Mutating a nanobody against an InsH transposase domain

The target is the transposase InsH N-terminal domain-containing protein from Bacillota.

Target sequence: MFHKENPNDNRGLVGFYSLDELVPKGHLLRQIEETVDFSFIYDLVEDSYCPDNGRPSLDPVLLIKIPITQTLFGIRSMRQTIKDIEVNVAYRWFLGLTLEDKVPHFTT

Starting nanobody, numbered sequentially along the chain: QVQLVESGGALVQPGGSLRLSCAASGFTSGYLFSRWYRQAPGKEREWVATIVDGIDAAAYEDSVKGRFTISRDDARNTVYLQMNSLKPEDTAVYYCAKTGFYYGSFGLYDSWGQGTQVTVSS

Every structure and outcome here is a computational prediction, with no laboratory measurement behind it.

1. The first variant changed Arg35 to Ser in CDR1 and Phe101 to Trp in CDR3, and predicted affinity fell sharply. In the starting design, Arg35 rested against target Thr71, and Phe101 sat among target Phe40, Ile41, Ile64 and Ile68. The variant could not be placed reliably on the target. The larger indole may have crowded that hydrophobic patch, but its effect could not be separated from the loss of the arginine.

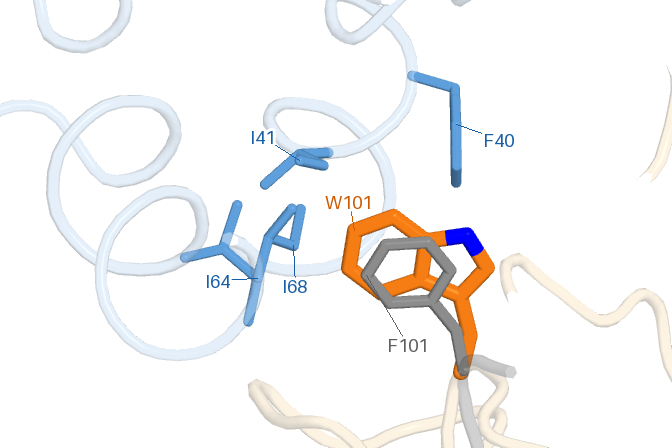
Phe101 to Trp, with the old side chain in gray, the new one in orange, and target Phe40, Ile41, Ile64 and Ile68 in blue. Only one of the repeated predictions is pictured each time, with dashes for its possible hydrogen bonds; only those that persist from model to model count as bonds in the text.

2. Arg35 to Met, with Thr99 to Asp and Phe106 to Leu in CDR3, was expected to hurt badly. Arg35 and Thr99 had both met target Thr71, while Phe106 covered target Ile41, Val45, Pro60, Leu63 and Ile64. No dependable complex emerged. One possible cost was burying the aspartate's charge against an uncharged surface.

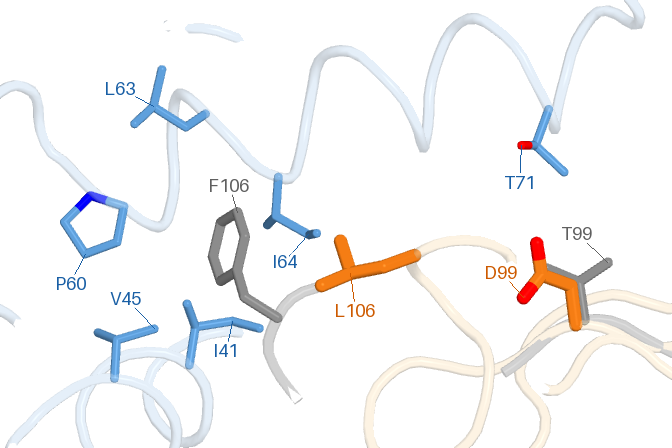
Phe106 to Leu and Thr99 to Asp, overlaid on the earlier pose near target Val45, Ile64 and Thr71.

3. Combining Phe33 to Leu in CDR1, Arg35 to Gln and Phe101 to Tyr greatly decreased predicted affinity. Phe33 had spanned target Ile68, Thr71 and Leu72. Leucine would cover less of that helix, and tyrosine would bring a hydroxyl into the greasy site around binder position 101. With the binding mode unresolved, both explanations were tentative.

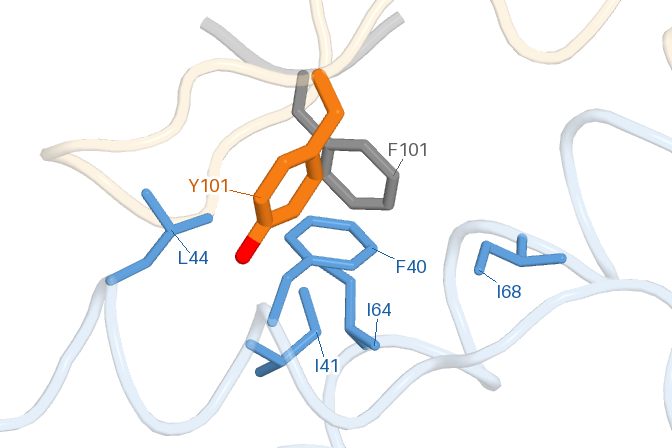
Phe101 to Tyr, overlaid on the earlier pose among target Phe40, Ile41, Leu44, Ile64 and Ile68.

4. Next came Arg35 to Tyr, Phe101 to Val and, also in CDR3, Gly107 to Gln, with a steep drop in predicted affinity. Gly107 had only grazed target Ile64, and valine probably lacked the reach of the Phe101 ring. Every variant so far had replaced Arg35 and lost a credible pose, which suggested that the arginine mattered, although it was never changed alone.

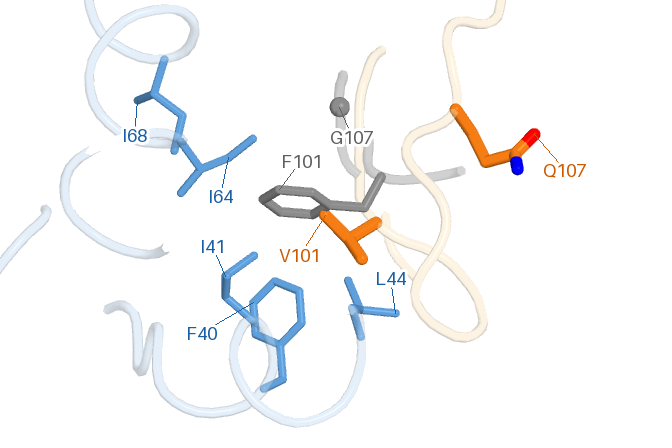
Phe101 to Val and Gly107 to Gln, superimposed on the earlier pose by target Phe40, Ile64 and Ile68.

5. Arg35 to Asn, Thr50 to Asp in CDR2 and Leu108 to Ile in CDR3 were together expected to hurt severely. Thr50 had packed against target Leu72 and hydrogen-bonded to its backbone, while Leu108 lay on target Pro67 and Ile68. The new contacts were uncertain. Besides the missing arginine, a charged aspartate would offer neither threonine's methyl group nor its hydrogen-bond donor.

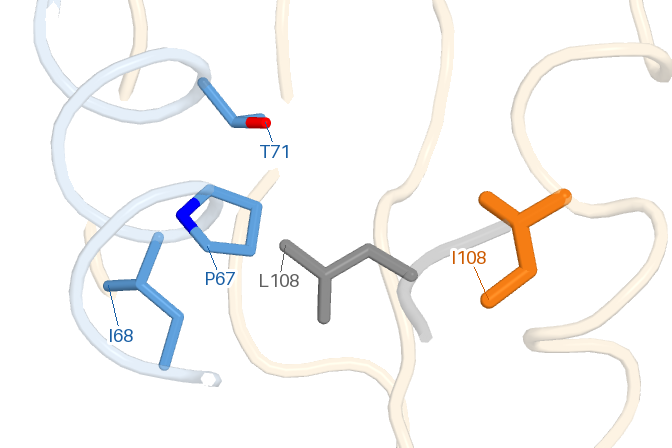
Leu108 to Ile, overlaid on the earlier pose beside target Pro67, Ile68 and Thr71.

6. With Phe33 to Ser, Val52 to Ile in CDR2 and Leu108 to Ser, predicted affinity decreased heavily. Phe33 and Leu108 had shared target Ile68, and Val52 had touched target Ile32. No convincing arrangement was found. Putting small polar serines in place of large hydrophobic side chains seemed a likelier cause than isoleucine's extra carbon.

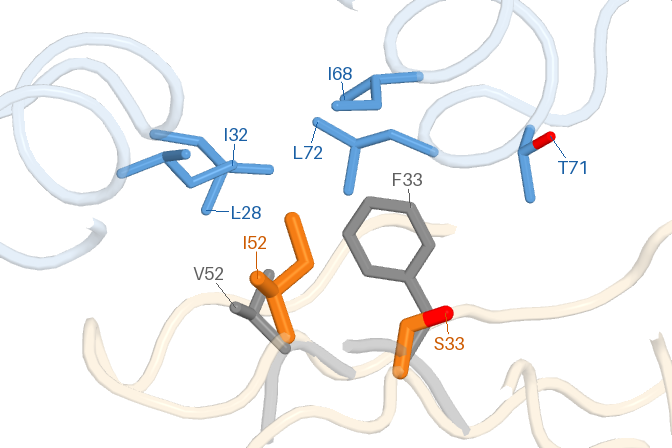
Phe33 to Ser and Val52 to Ile, set on the earlier pose near target Ile32, Ile68, Thr71 and Leu72.

7. Ala58 to Trp in CDR2, Phe106 to Met and Leu108 to Trp lowered predicted affinity by a wide margin, leaving the starting design as the current lead. Ala58 had only brushed target Leu28, and Leu108 had fitted against target Pro67 and Ile68. Either tryptophan may have been too bulky, though there was no trustworthy complex in which to check.

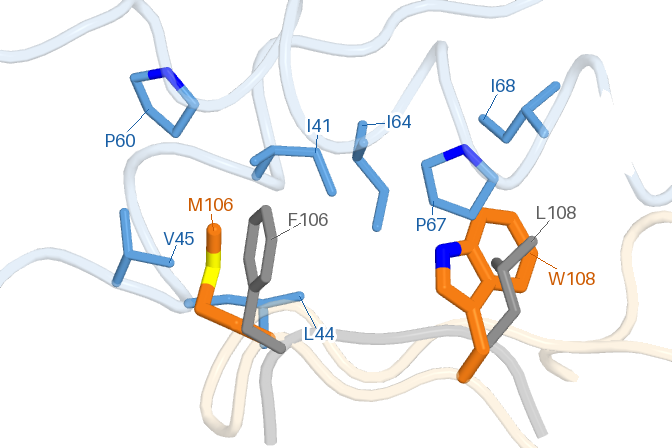
Phe106 to Met and Leu108 to Trp, overlaid on the earlier pose near target Val45, Ile64, Pro67 and Ile68.

8. Tyr31 to Phe in CDR1, Ala57 to Gly in CDR2 and Phe106 to Met increased predicted affinity, and this variant became the current lead. Binder position 31 made no lasting contact before or after. Gly57 only skimmed target Leu28 and Gln31, where alanine had packed on Leu28. Met106 retained target Val45, Pro60 and Ile64 but gave up Ile41 and Leu63. These thinner contacts did not explain the gain.

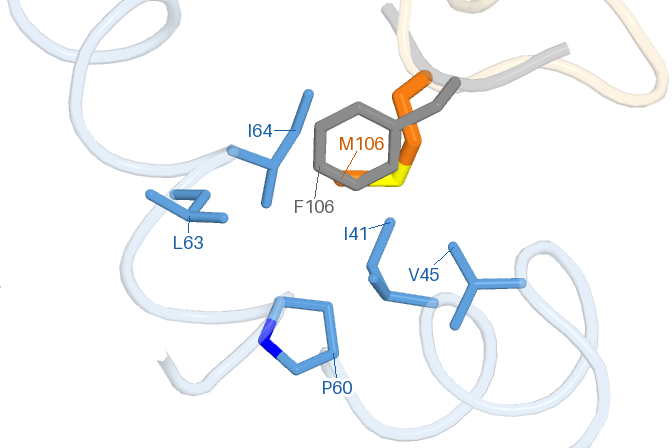
Phe106 to Met beside target Ile41, Val45, Pro60, Leu63 and Ile64.

9. Ile55 to Val in CDR2 and Tyr102 to Ser in CDR3 were expected to help, and both were carried forward. Valine kept isoleucine's packing on target Gln31 and Thr35, while neither residue at binder position 102 held a steady contact. Nearby, the Gly57 backbone gained a hydrogen bond to target Gln31, and Phe101 reached target Leu44. The smaller side chains may have let the loops settle closer.

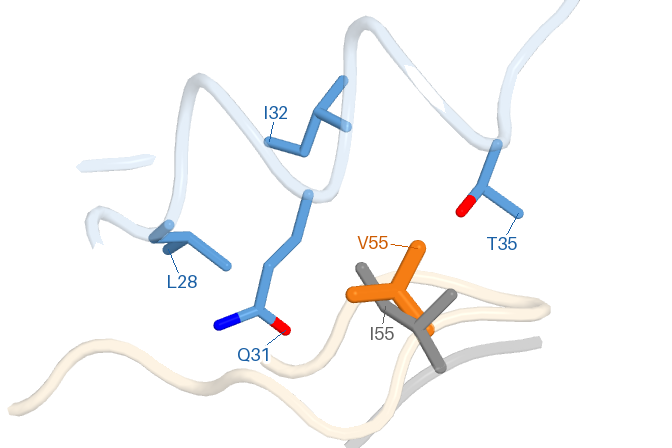
Ile55 to Val beside target Leu28, Gln31, Ile32 and Thr35.

10. A variant confined to CDR3, with Thr99 to Val, Tyr103 to Glu and Gly107 to Glu, showed a large decrease in predicted affinity. Val99 packed more fully on target Thr71 than threonine had, and Met106 picked up target Ile64. However, neither glutamate found a steady partner, and target Leu44 lost its packing with both Tyr103 and Phe101. Added negative charge beside this nonpolar surface may also have contributed.

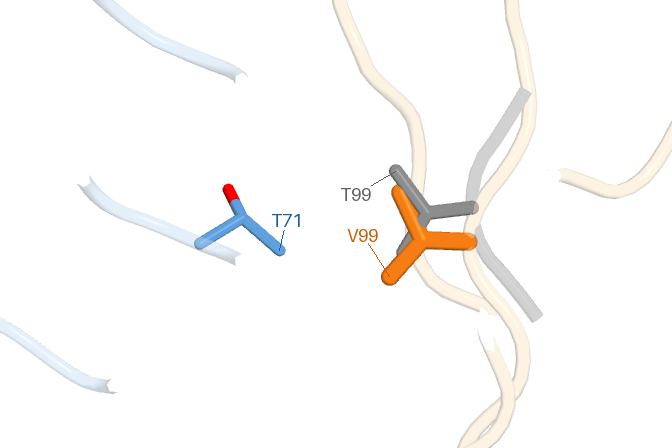
Thr99 to Val next to target Thr71.

11. Phe33 to Ile, Thr50 to Trp and Thr99 to Tyr were expected to hurt greatly. The original residues all lay around target Thr71 and Leu72, and the variant had no well-defined pose. Large rings in place of both threonines probably overfilled this region, and tryptophan also lacked the Thr50 hydroxyl suited to bonding with the target backbone.

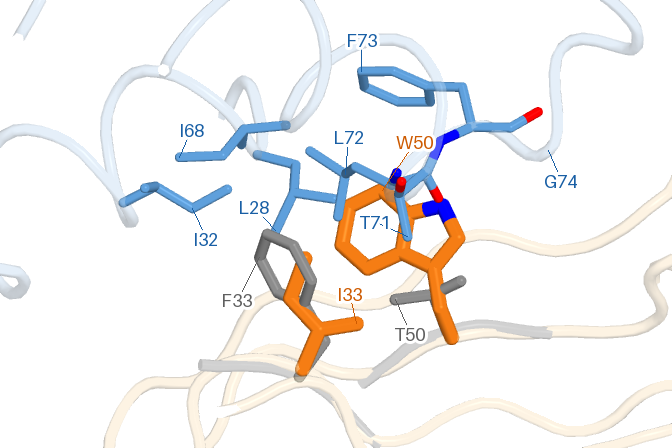
Phe33 to Ile and Thr50 to Trp, superimposed on the earlier pose near target Ile68, Thr71, Leu72 and Phe73.

12. After Leu32 to Ser in CDR1, Asp56 to Pro in CDR2 and Gly107 to Arg, predicted affinity was far below that of the current lead. Binder Leu32 had leaned on target Ile68, whereas Asp56 and Gly107 had only grazed target Gln31 and Ile64, respectively. Without a reliable complex, lost hydrophobic packing, a stiffer loop and a bulky new charge were all possible causes.

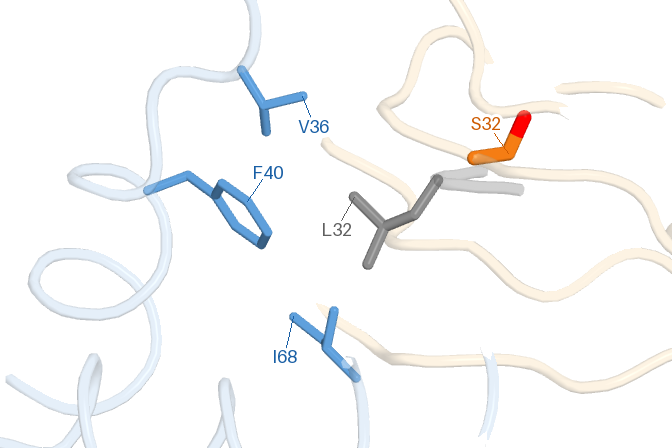
Leu32 to Ser, overlaid on the earlier pose near target Val36, Phe40 and Ile68.

13. Changing Gly54 to Lys, Val55 to Pro and Gly57 to Leu, all in CDR2, cut predicted affinity sharply. Leu57 packed on target Leu28, Gln31 and Ile32, but the backbone hydrogen bond to Gln31 disappeared. Pro55 kept only target Thr35, and Lys54 scarcely reached target Val36. The added packing did not compensate, perhaps because the loop needed a shape that its glycines had allowed.

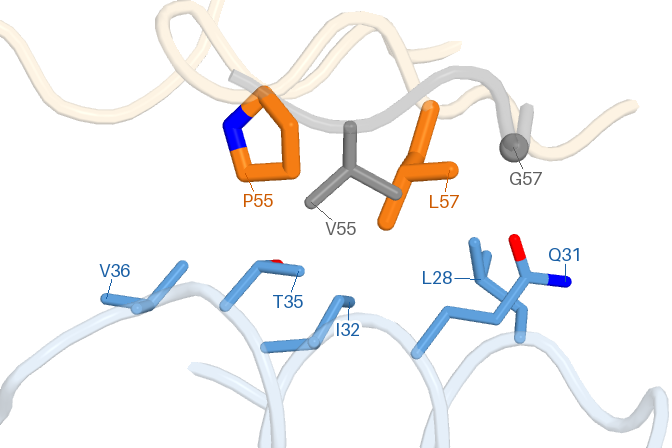
Gly57 to Leu and Val55 to Pro beside target Leu28, Gln31, Ile32 and Thr35.

14. Asp56 to Pro, Met106 to Leu and Gly107 to Arg raised predicted affinity, and all three entered the current lead. Methionine had by then been packing only on target Val45, whereas leucine also engaged Pro60, Leu63 and Ile64. Pro56 and Arg107 made only glancing contacts. Elsewhere, framework Glu44 formed a salt bridge with target Arg76, Val55 reached target Ile32, and Thr99 settled on target Thr71. Leucine's fit plausibly helped, though it was not tested alone. Since the proline and arginine were accepted here, Leu32 to Ser became the main suspect in variant 12.

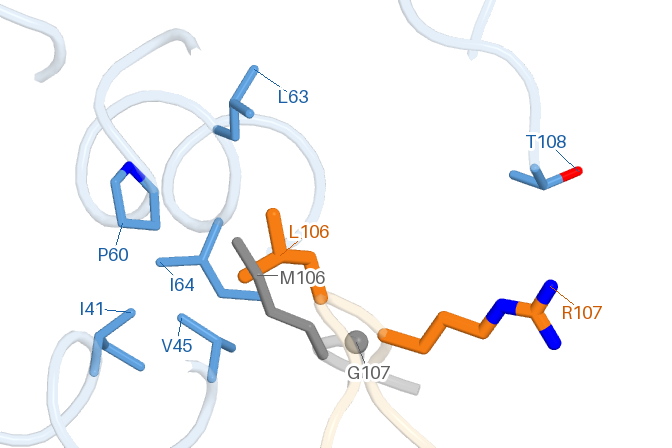
Met106 to Leu and Gly107 to Arg near target Val45, Pro60, Leu63, Ile64 and Thr108.

15. Gly30 to Arg and Ser34 to Met in CDR1, with Tyr103 to Glu, left predicted affinity essentially unchanged and were not kept. Arg30 gained packing on target Phe40, as did binder Phe31 on target Val36 and Ile68, while Met34 found no steady partner. Glu103 lost target Leu44, and Leu106 traded target Pro60, Leu63 and Ile64 for Ile41. Gains and losses may have cancelled, and Glu103 alone looked unlikely to explain variant 10.

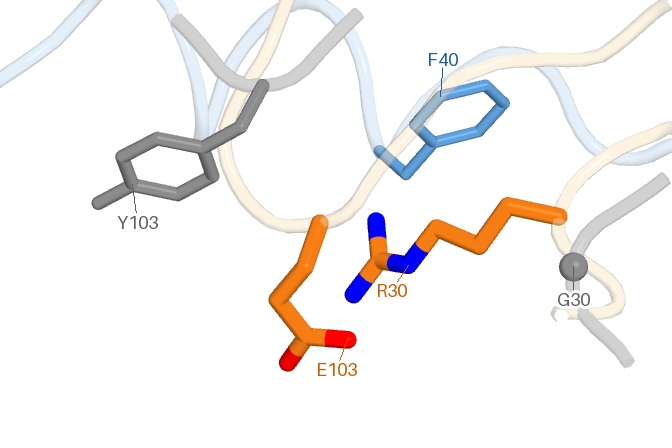
Gly30 to Arg and Tyr103 to Glu, with target Phe40 drawn and the earlier binder overlaid on the new pose.

16. Phe101 to Leu, Ser102 to Asp and Ser105 to Thr, all in CDR3, were expected neither to help nor to hurt, so the current lead stood. Leu101 held target Phe40 and Ile64 but released Ile41, Leu44 and Ile68, and the serines' light contacts vanished. Tyr103 gained target Phe40, while Leu106 shifted from target Pro60, Leu63 and Ile64 to Leu44. The loop apparently could repack around a smaller hydrophobic residue at position 101.

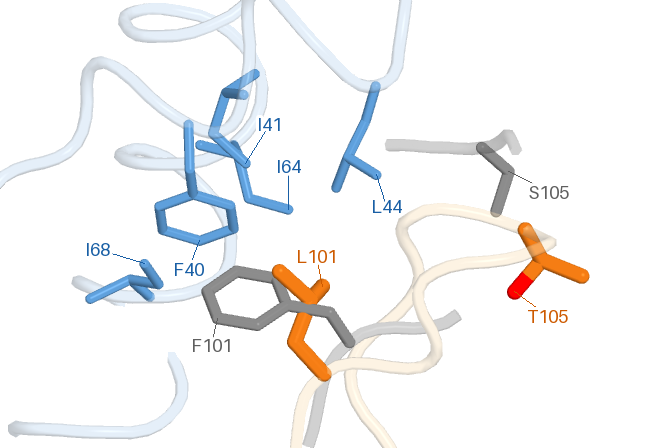
Phe101 to Leu and Ser105 to Thr near target Phe40, Ile41, Leu44, Ile64 and Ile68.

17. Thr50 to Lys, Thr99 to Gly and Phe101 to Leu brought a large loss of predicted affinity. The threonines had contacted target Leu72 and Thr71, respectively, and the variant could not be positioned with confidence. Because Leu101 had been tolerated in variant 16, the likelier causes were a long, charged lysine at the backbone hydrogen-bond site or the loss of the Thr99 side chain.

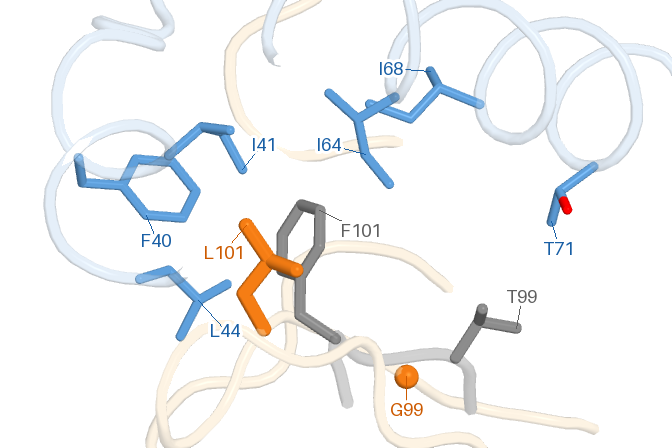
Phe101 to Leu and Thr99 to Gly, overlaid on the earlier pose near target Phe40, Ile64, Ile68 and Thr71.

The best design overall was variant 14, with predicted affinity far above the start and a moderately confident modelled interface. It carried Tyr31 to Phe, Ile55 to Val, Asp56 to Pro, Ala57 to Gly, Tyr102 to Ser, Phe106 to Leu and Gly107 to Arg.

Final sequence: QVQLVESGGALVQPGGSLRLSCAASGFTSGFLFSRWYRQAPGKEREWVATIVDGVPGAAYEDSVKGRFTISRDDARNTVYLQMNSLKPEDTAVYYCAKTGFSYGSLRLYDSWGQGTQVTVSS

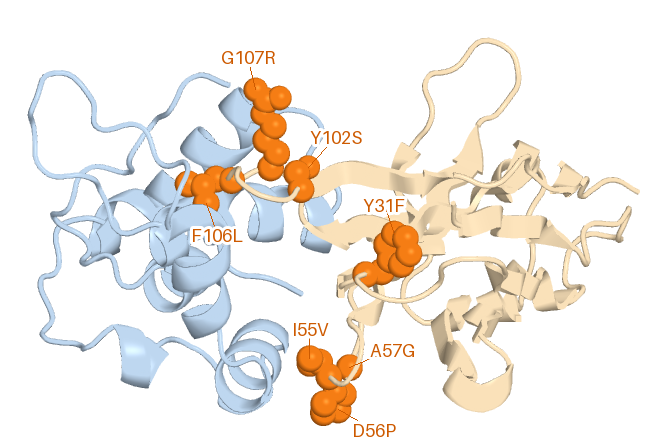
The final complex, with the target in pale blue, the binder in pale orange and side chains that differ from the start as orange spheres.

Against this target, the predictions favor covering the helices with moderately sized hydrophobic side chains. In CDR3, that means Phe101 against target Phe40, Ile41, Leu44, Ile64 and Ile68, with leucine tolerated in one combination. It also means Leu106 against target Val45, Pro60, Leu63 and Ile64, and Leu108 against target Pro67 and Ile68. Around target Ile68 to Leu72, they favor keeping the binder's Leu32, Phe33, Arg35, Thr50 and Thr99, although the evidence for each came only from combined mutations.

In CDR2, they favor compact Val52 and Val55 against target Ile32 and its neighbours, with glycine at binder position 57. The binder's Trp47 and Ala59 covered target Phe73 and were never varied. Polar links completed the modelled interface: Thr50 to the backbone of target Leu72, the Gly104 backbone to target Ser48, and Glu44 to target Arg76. The predictions argue against charged or bulky residues at binder positions 50 and 99, serine in place of the hydrophobic residues facing target Ile68, and tryptophan at sites that were already filled.